# Side-chain swaps in a minibinder against a multidrug transporter

The target is a protein from Eubacteriales annotated as a multidrug transporter, and the sequence may represent just one domain.

Target sequence: MEPSKKDWKLFKDKIGSWQESYMEKLIKEYMTFLNDDLPASTKFWELEKKIKQDKKKPGVILELRKRDMLFDIIRLINDGVITMDNLSDFTDELRENVKVLQERLNYEI

The site includes helical target residues such as Arg67, Asp68, Phe71 and Leu101, along with a loop containing Ile61, Glu63 and Arg65. The binder has 75 residues, with two helices joined by an aspartate-rich loop.

Starting binder: SLELLIRLLEYMGDILADPDGDDDDDDDDDDDGGGSPAARRRRIARAAKRAFLPKIRKIYDILLPDVRREMAAQQ

A model of the two together, with the target as the first chain:
């Protein structure tokens, strides 16, 4: 399934800001963690672990390929990086495909 | 619609059969030996995609019988 030129251009244009907003949320969570009453060495090594784990999320690192765009959007919604509202400028075809897959994903939880 | 579900099944089947398959957008020319930060991020991104595949397989398995029922009903 190949995305339209409109949808692919929109995705490339928007993904950076979506990831920036998501990483801002992660930074706030790290700041809360670092304010805990824990030894400095524990904070240091747990922070490294948290960052390593978060790098696996599409809101942090994503390889952009046309083939993967629908799949990447589903992963971004599943992780709470975006919602259907963030897709308002995309084609009706894309939004319908996302809705169908999201319904089935929610059913499977 | 039935046609939409068939296309989604085909898409999921293609991803599940070949997750790292050919990129039809050939703007990506970034193989530099695997030690660079970009290559490491690419490997991380691909591993994360593979870790999501079980969820896609479950959706595929749910949709397939629905599509088969719908196709039979149209005959």
């Amino acid at each position: 399934m190949e995305p339209s030129k409109k949808d692919w251009k929109l995705f490339k244009d928007k993904i950076g800001s979506w990831q920036e907003s998501y990483m801002e949320k992660l930074i706030k969570e790290y700041m809360t963690f670092l304010n805990d009453d824990l030894p400095a060495s524990t904070k240091f090594w747990e922070l490294e672990k948290k960052i390593k784990q978060d790098k696996k999320k599409p809101g942090v690192i994503l390889e952009l390929r046309k083939r993967d765009m629908l799949f990447d959007i589903i992963r971004l919604i599943n992780d709470g990086v975006i919602t259907m509202d963030n897709l308002s400028d995309f084609t009706d075809e894309l939004r319908e495909n996302v809705k169908v897959l999201q319904e089935r994903l929610n059913y499977e939880i | 619609s039935l046609e939409l579900l068939i296309r989604l099944l085909e898409y999921m089947g293609d991803i599940l059969a070949d997750p790292d398959g050919d990129d039809d957008d050939d703007d990506d020319d970034d193989d530099d030996g695997g030690g660079s930060p970009a290559a490491r991020r690419r490997r991380i991104a691909r591993a994360a995609k593979r870790a999501f595949l079980p969820k896609i397989r479950k959706i595929y398995d749910i949709l397939l019988p629905d599509v088969r029922r719908e196709m039979a009903a149209q005959q």

All structures and binding effects here are computed rather than measured. Each variant makes swaps in the binder and is compared with the baseline, the best design up to that point.

## Gly21Ala and Asp25Glu

In the binder's loop, Gly21 makes a backbone hydrogen bond to target Arg65, and Asp25 rests against target Lys66. Following both swaps, predicted binding is enhanced, and this variant becomes the baseline.

Ala21 only grazes target Arg67 and Glu25 has no stable partner, while binder Ile15 shifts from target Arg67 to Phe71. That nonpolar contact may help, but neither swap can be credited alone.

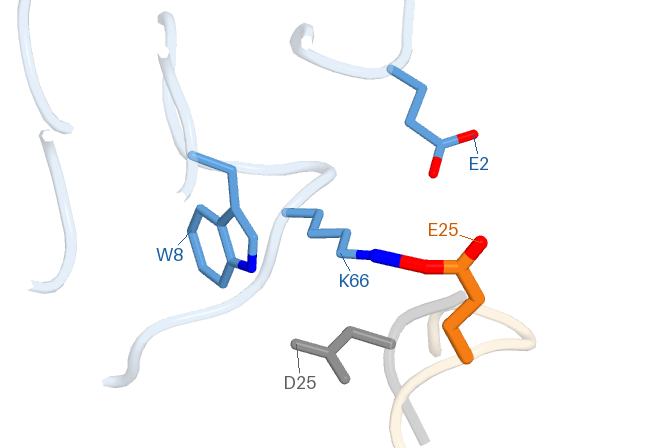
Asp25Glu with target Glu2, Trp8 and Lys66; close-ups show old side chains in gray, new ones in orange and target residues in blue. The close-ups each come from a single predicted structure, whose polar contacts are dashed; the text counts only contacts that most of the models share.

## Ile15Tyr

Ile15, in the binder's first helix, lies against target Phe71. In this binder, Ile15Tyr boosts predicted binding and is carried into the baseline.

Tyr15 reaches target Arg67, Asp68 and Phe71, and hydrogen-bonds to Asp68. Tyrosine probably suits this mixed surface because its ring offers broad contact while its hydroxyl can engage a carboxylate.

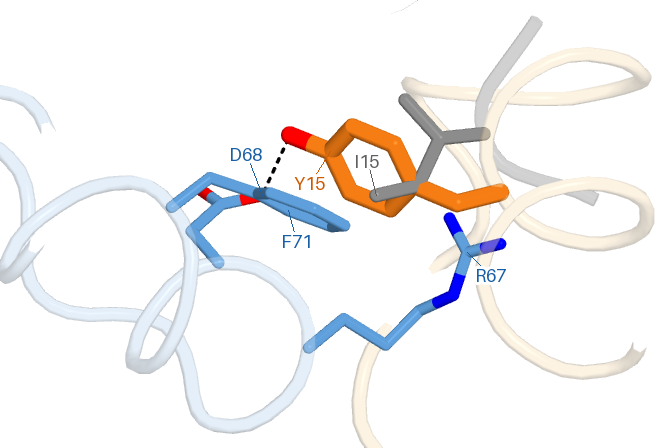
Ile15Tyr with target Arg67, Asp68 and Phe71.

## Asp27Val and Lys55His

Consider Asp27Val, at a loop position without a steady partner, and Lys55His, where the binder's second helix meets target Leu105. Predicted affinity is neither raised nor lowered, so the baseline stands.

Val27 remains unengaged. His55 keeps the Leu105 contact and hydrogen-bonds to target Glu108, but binder Lys49 loses packing against target Asp68, so small effects may cancel.

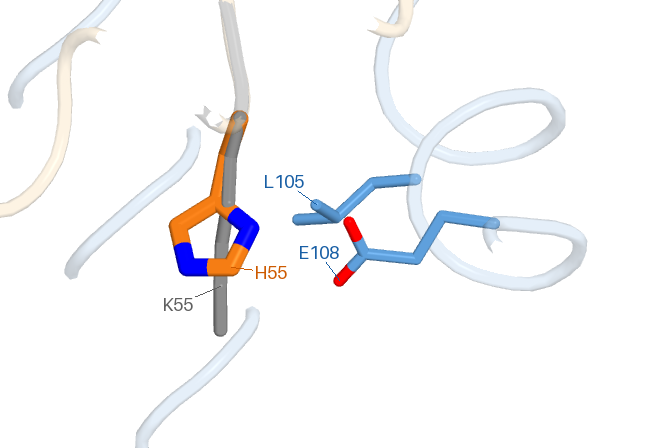
Lys55His with target Leu105 and Glu108.

## Ile62Val

Binder Ile62, in the second helix, leans on target Tyr107. In the Ile62Val variant, the modelled interaction is preserved, and the baseline is unchanged.

The shorter valine merely brushes target Arg104, while binder Lys58 gains a salt bridge to target Glu108. The Tyr107 contact seems dispensable or compensated.

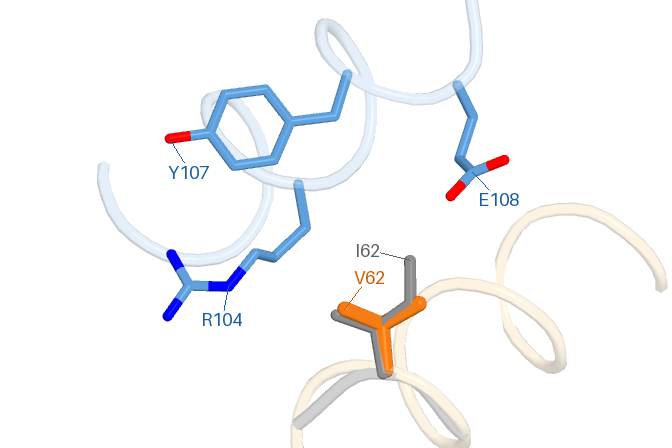
Ile62Val with target Arg104, Tyr107 and Glu108.

## Arg46His and Ala48Tyr

In the second helix, Arg46 forms a salt bridge with target Glu63, and Ala48 lightly touches target Lys56 and Arg75. Bottom line on this pair: far poorer predicted binding, and neither swap is kept.

His46 loses the salt bridge. Tyr48 presses against target Lys55 and Lys56, while binder Ile44 loses target Lys55 and Ile61. Lost charge pairing or added bulk could be responsible.

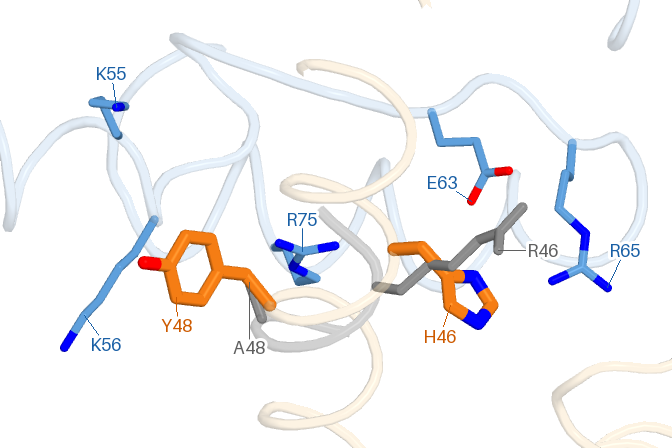
Ala48Tyr and Arg46His with target Lys55, Lys56, Glu63, Arg65 and Arg75.

## Asp14Trp and Ile56Gly

Asp14, in the first helix, makes a backbone hydrogen bond to target Arg67, and Ile56, in the second, contacts target Phe71. Following these swaps, predicted binding is sharply reduced, and both are dropped.

The complex is too uncertain for its contacts to be interpreted. Glycine removes a nonpolar side chain and tends to destabilize helices, while tryptophan adds considerable bulk; either could be the cause.

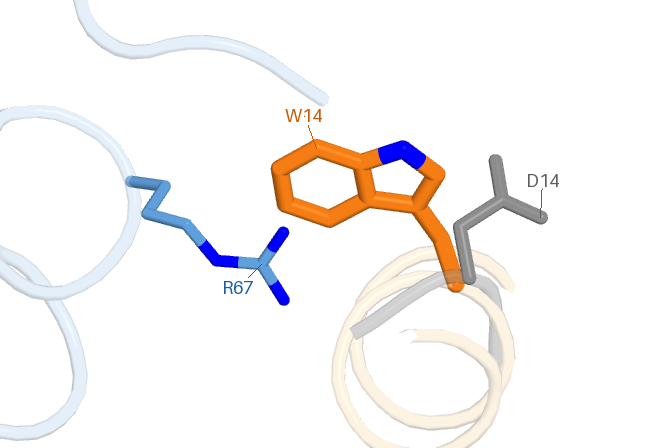
Asp14Trp with target Arg67.

## Lys58Pro

Lys58, in the second helix, has only glancing contact with target Tyr107 and Ile109. In this binder, Lys58Pro greatly reduces predicted binding and is discarded.

Pro58 just reaches target Glu108, and binder Phe52 loses target Leu105. Proline cannot donate a backbone hydrogen bond, so helix distortion is a likelier explanation than the missing lysine.

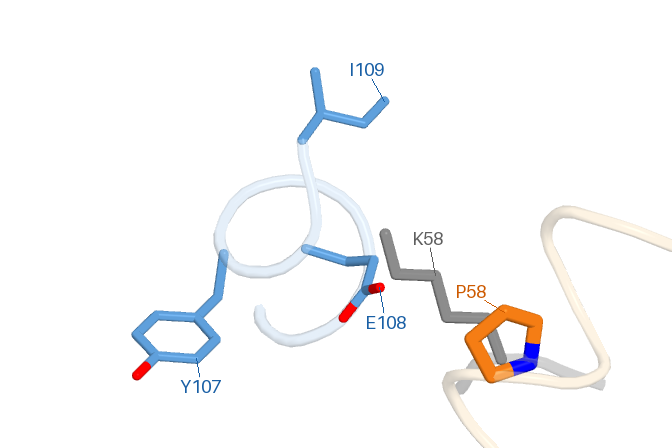
Lys58Pro with target Tyr107, Glu108 and Ile109.

## Asp20Ile

Consider Asp20Ile, at a loop position that skims target Arg65 and Arg67. Relative to the baseline, expected affinity is about level, and Asp20 stays.

Ile20 is equally peripheral, although binder Ala21 loses its contacts with both arginines. A negative charge here apparently adds little.

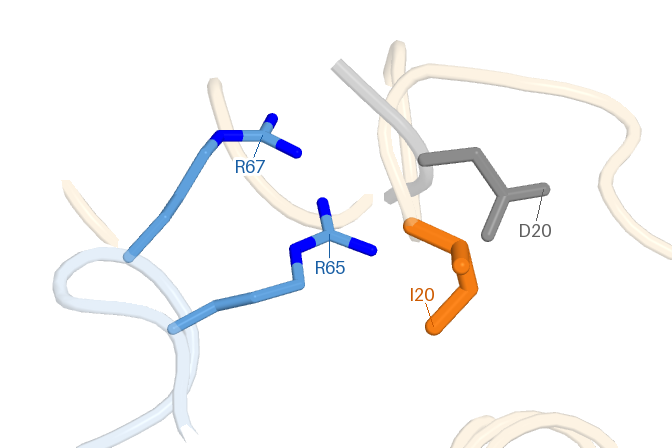
Asp20Ile with target Arg65 and Arg67.

## Asp26Ala

Loop residue Asp26 has no lasting contact with the target. In the Asp26Ala variant, the predicted interaction is maintained, leaving the baseline in place.

Ala26 finds no partner either, which probably explains the tolerance.

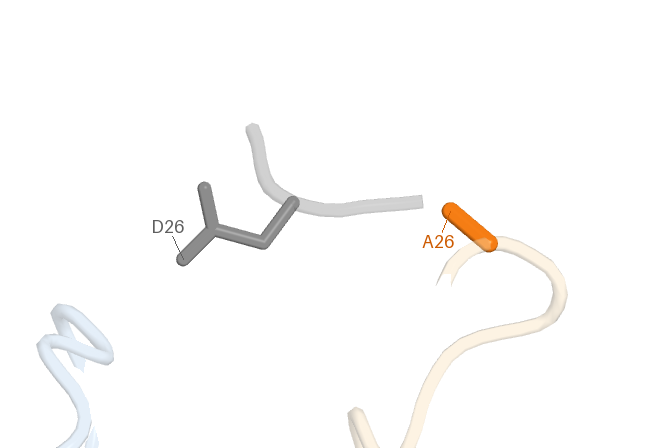
Asp26Ala, with the old binder overlaid on the new pose and no target residue close enough to draw.

## Asp23Gly and Glu25Asp

In the loop, Asp23 sits against target Arg67, while Glu25 is unpaired. Bottom line on these swaps: predicted binding is essentially unaffected, and neither is adopted.

Gly23 loses its contact, and Asp25 approaches the like-charged target Glu63. Both look unfavorable, but a flexible loop may absorb such changes.

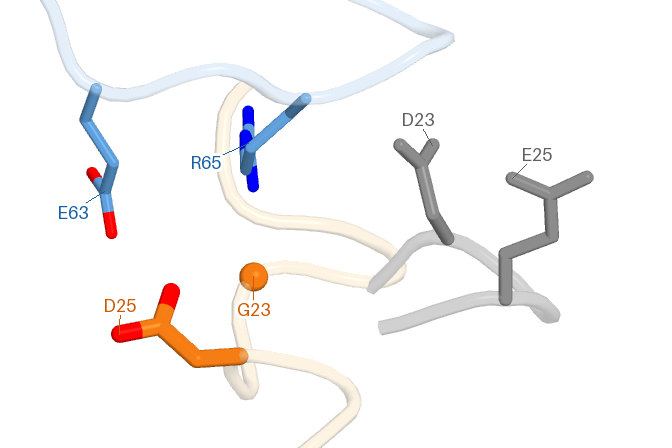
Asp23Gly and Glu25Asp with target Glu63 and Arg65, the old binder overlaid on the new pose.

## Ala48Tyr

This variant changes only binder Ala48, which sits just within reach of target Lys56 and Arg75. Following Ala48Tyr, computed binding is strongly reduced, so alanine stays.

Tyr48 contacts target Lys56, but binder Ile44 again loses target Lys55 and Ile61. The ring probably wedges the surfaces apart, and this swap alone is enough to account for the earlier result with Arg46His.

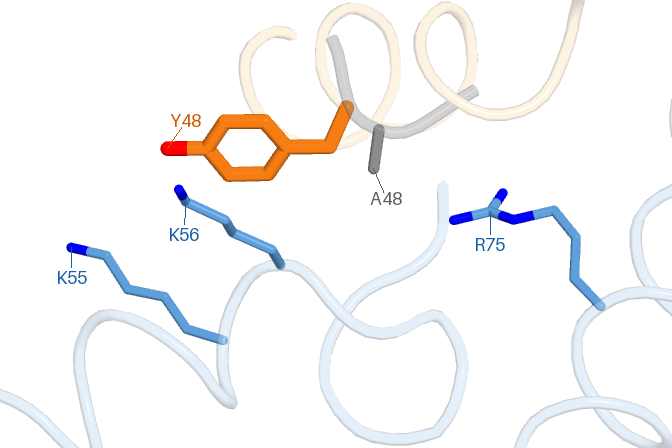
Ala48Tyr with target Lys55, Lys56 and Arg75.

## Ala48Ser

The same alanine, beside target Lys56 and Arg75, now becomes serine. In this binder, Ala48Ser does not appreciably alter predicted binding and is not retained.

Ser48 hydrogen-bonds to target Arg75 and the backbone of target Lys56. Small size seems to matter more than polarity here, perhaps because new hydrogen bonds only replace those made with water.

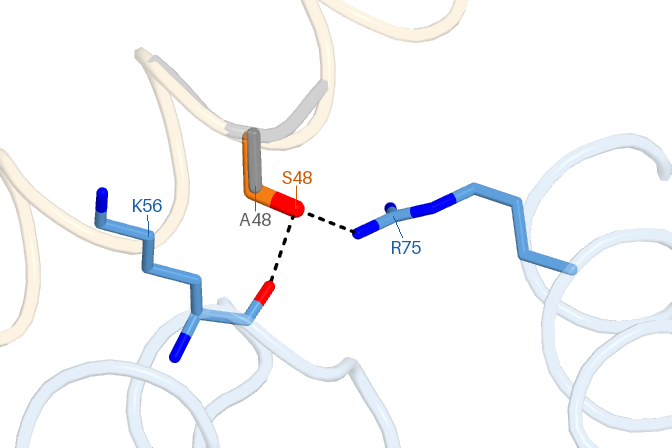
Ala48Ser with target Lys56 and Arg75.

## Glu25Trp

Consider Glu25Trp, which replaces a loop residue lacking any steady target contact. Modelled affinity is much the same, so the baseline holds.

Trp25 also fails to settle on the target. A large ring presumably offers little without a surface to cover.

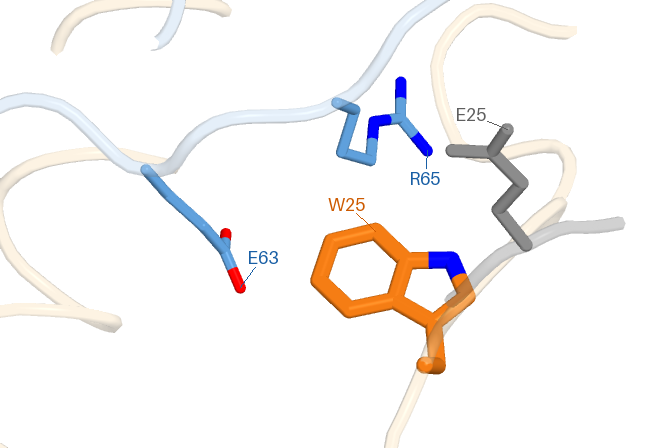
Glu25Trp with target Glu63 and Arg65, the old binder overlaid on the new pose.

## Tyr11Met and Tyr15Met

In the first helix, Tyr11 contacts target Met1 and Phe71 and hydrogen-bonds to the backbone of target Arg67. Tyr15 covers target Arg67, Asp68 and Phe71, hydrogen-bonding to Asp68. In the double-methionine variant, the predicted interaction is weakened, and both tyrosines stay.

Met11 touches target Met1 and Leu70, and Met15 keeps its predecessor's packing partners, but both hydrogen bonds disappear. Packing alone seems a poorer match, though the two effects cannot be separated.

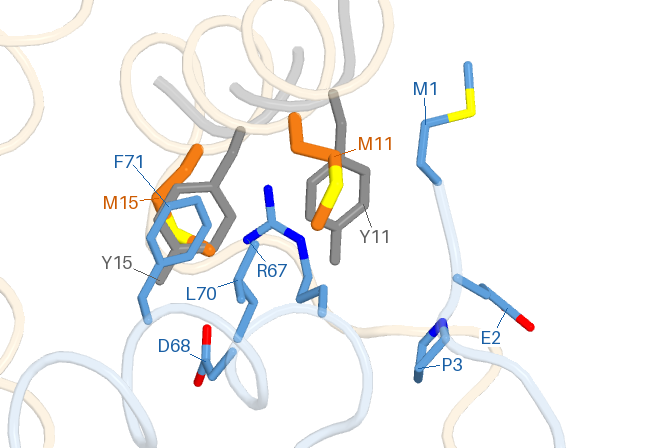
Tyr11Met and Tyr15Met with target Met1, Glu2, Pro3, Arg67, Asp68, Leu70 and Phe71.

## Arg7Glu

Arg7, in the first helix, forms a salt bridge with target Glu93. Bottom line on Arg7Glu: predicted binding is little affected, and the baseline keeps arginine.

Glu7 now lies near a like charge. The contacts do not explain this tolerance, although water can screen exposed charges.

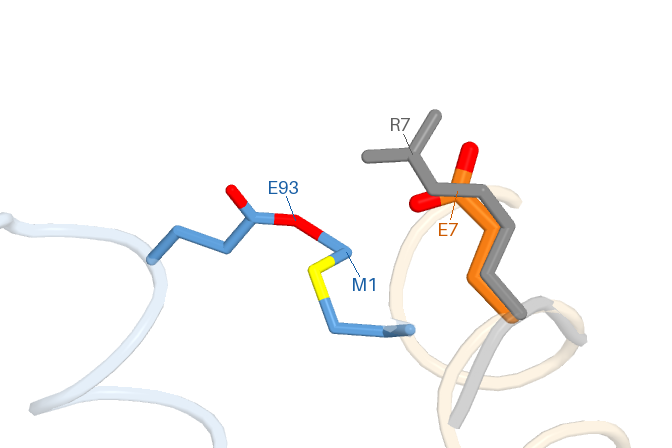
Arg7Glu with target Met1 and Glu93.

## Leu8Thr and Lys58Met

Leu8, in the first helix, nestles against target Asn97, Val100 and Leu101, while Lys58 skirts target Tyr107 and Ile109. Following both swaps, predicted binding is broadly unaltered, and neither is carried forward.

Thr8 gives up the two nonpolar partners but hydrogen-bonds to Asn97. Met58, which suits a helix better than proline, contacts target Leu105 and Glu108. Gains may offset losses.

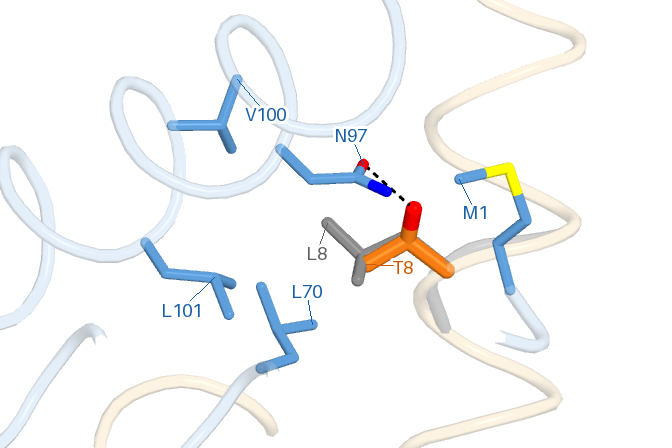
Leu8Thr with target Met1, Leu70, Asn97, Val100 and Leu101.

## Arg46Tyr

Binder Arg46 lies against target Glu63 and pairs with its charge. In this binder, Arg46Tyr does not noticeably alter predicted binding, so the baseline remains.

Tyr46 has no stable partner. The salt bridge appears dispensable, which further implicates Ala48Tyr in the earlier paired result.

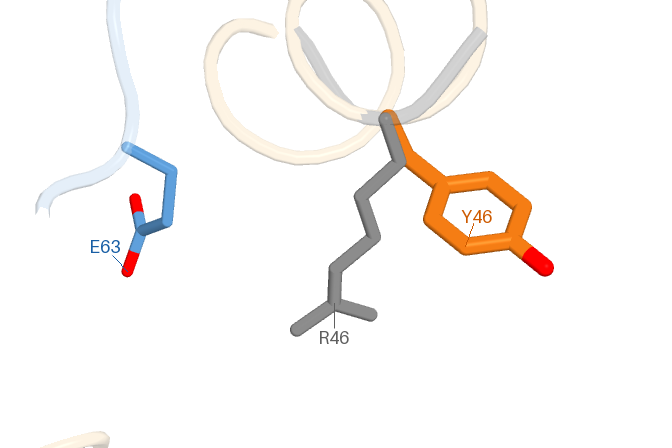
Arg46Tyr with target Glu63.

## What this target wants from a binder

The best design carries Ile15Tyr, Gly21Ala and Asp25Glu. It is predicted to bind far better than the starting binder, with a confidently modelled interface.

Final binder: SLELLIRLLEYMGDYLADPDADDDEDDDDDDDGGGSPAARRRRIARAAKRAFLPKIRKIYDILLPDVRREMAAQQ

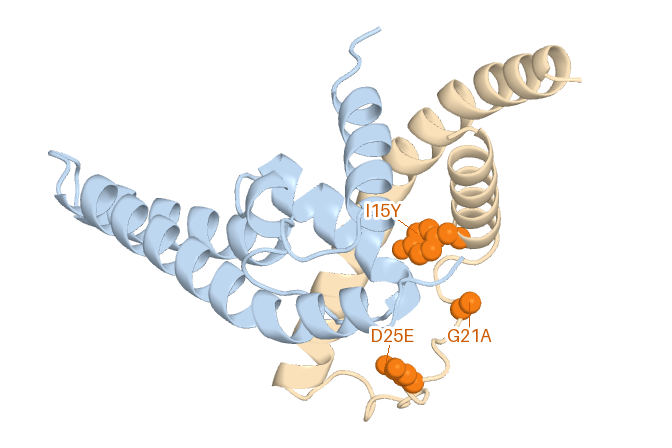
The final complex, with the target pale blue, the binder pale orange and side chains that differ from the start as orange spheres.

The predictions favor side chains that combine packing with hydrogen bonding around target Arg67, Asp68 and Phe71. Tyrosine at binder position 15 has the clearest support, while Tyr11 is tested only alongside it. Nonpolar binder residues Met12, Phe52, Ile56 and Ile59 cover the patch that includes target Phe71, Ile74, Leu101 and Leu105, although their individual contributions are untested.

The predictions also favor a small residue, alanine or serine, at binder position 48 and an unbroken second helix. They argue against tyrosine at 48, proline at 58 and the combination of Asp14Trp with Ile56Gly. The salt bridges from binder positions 7 and 46 appear individually optional, and the loop's aspartates and glutamate tolerate varied swaps with little change in predicted binding.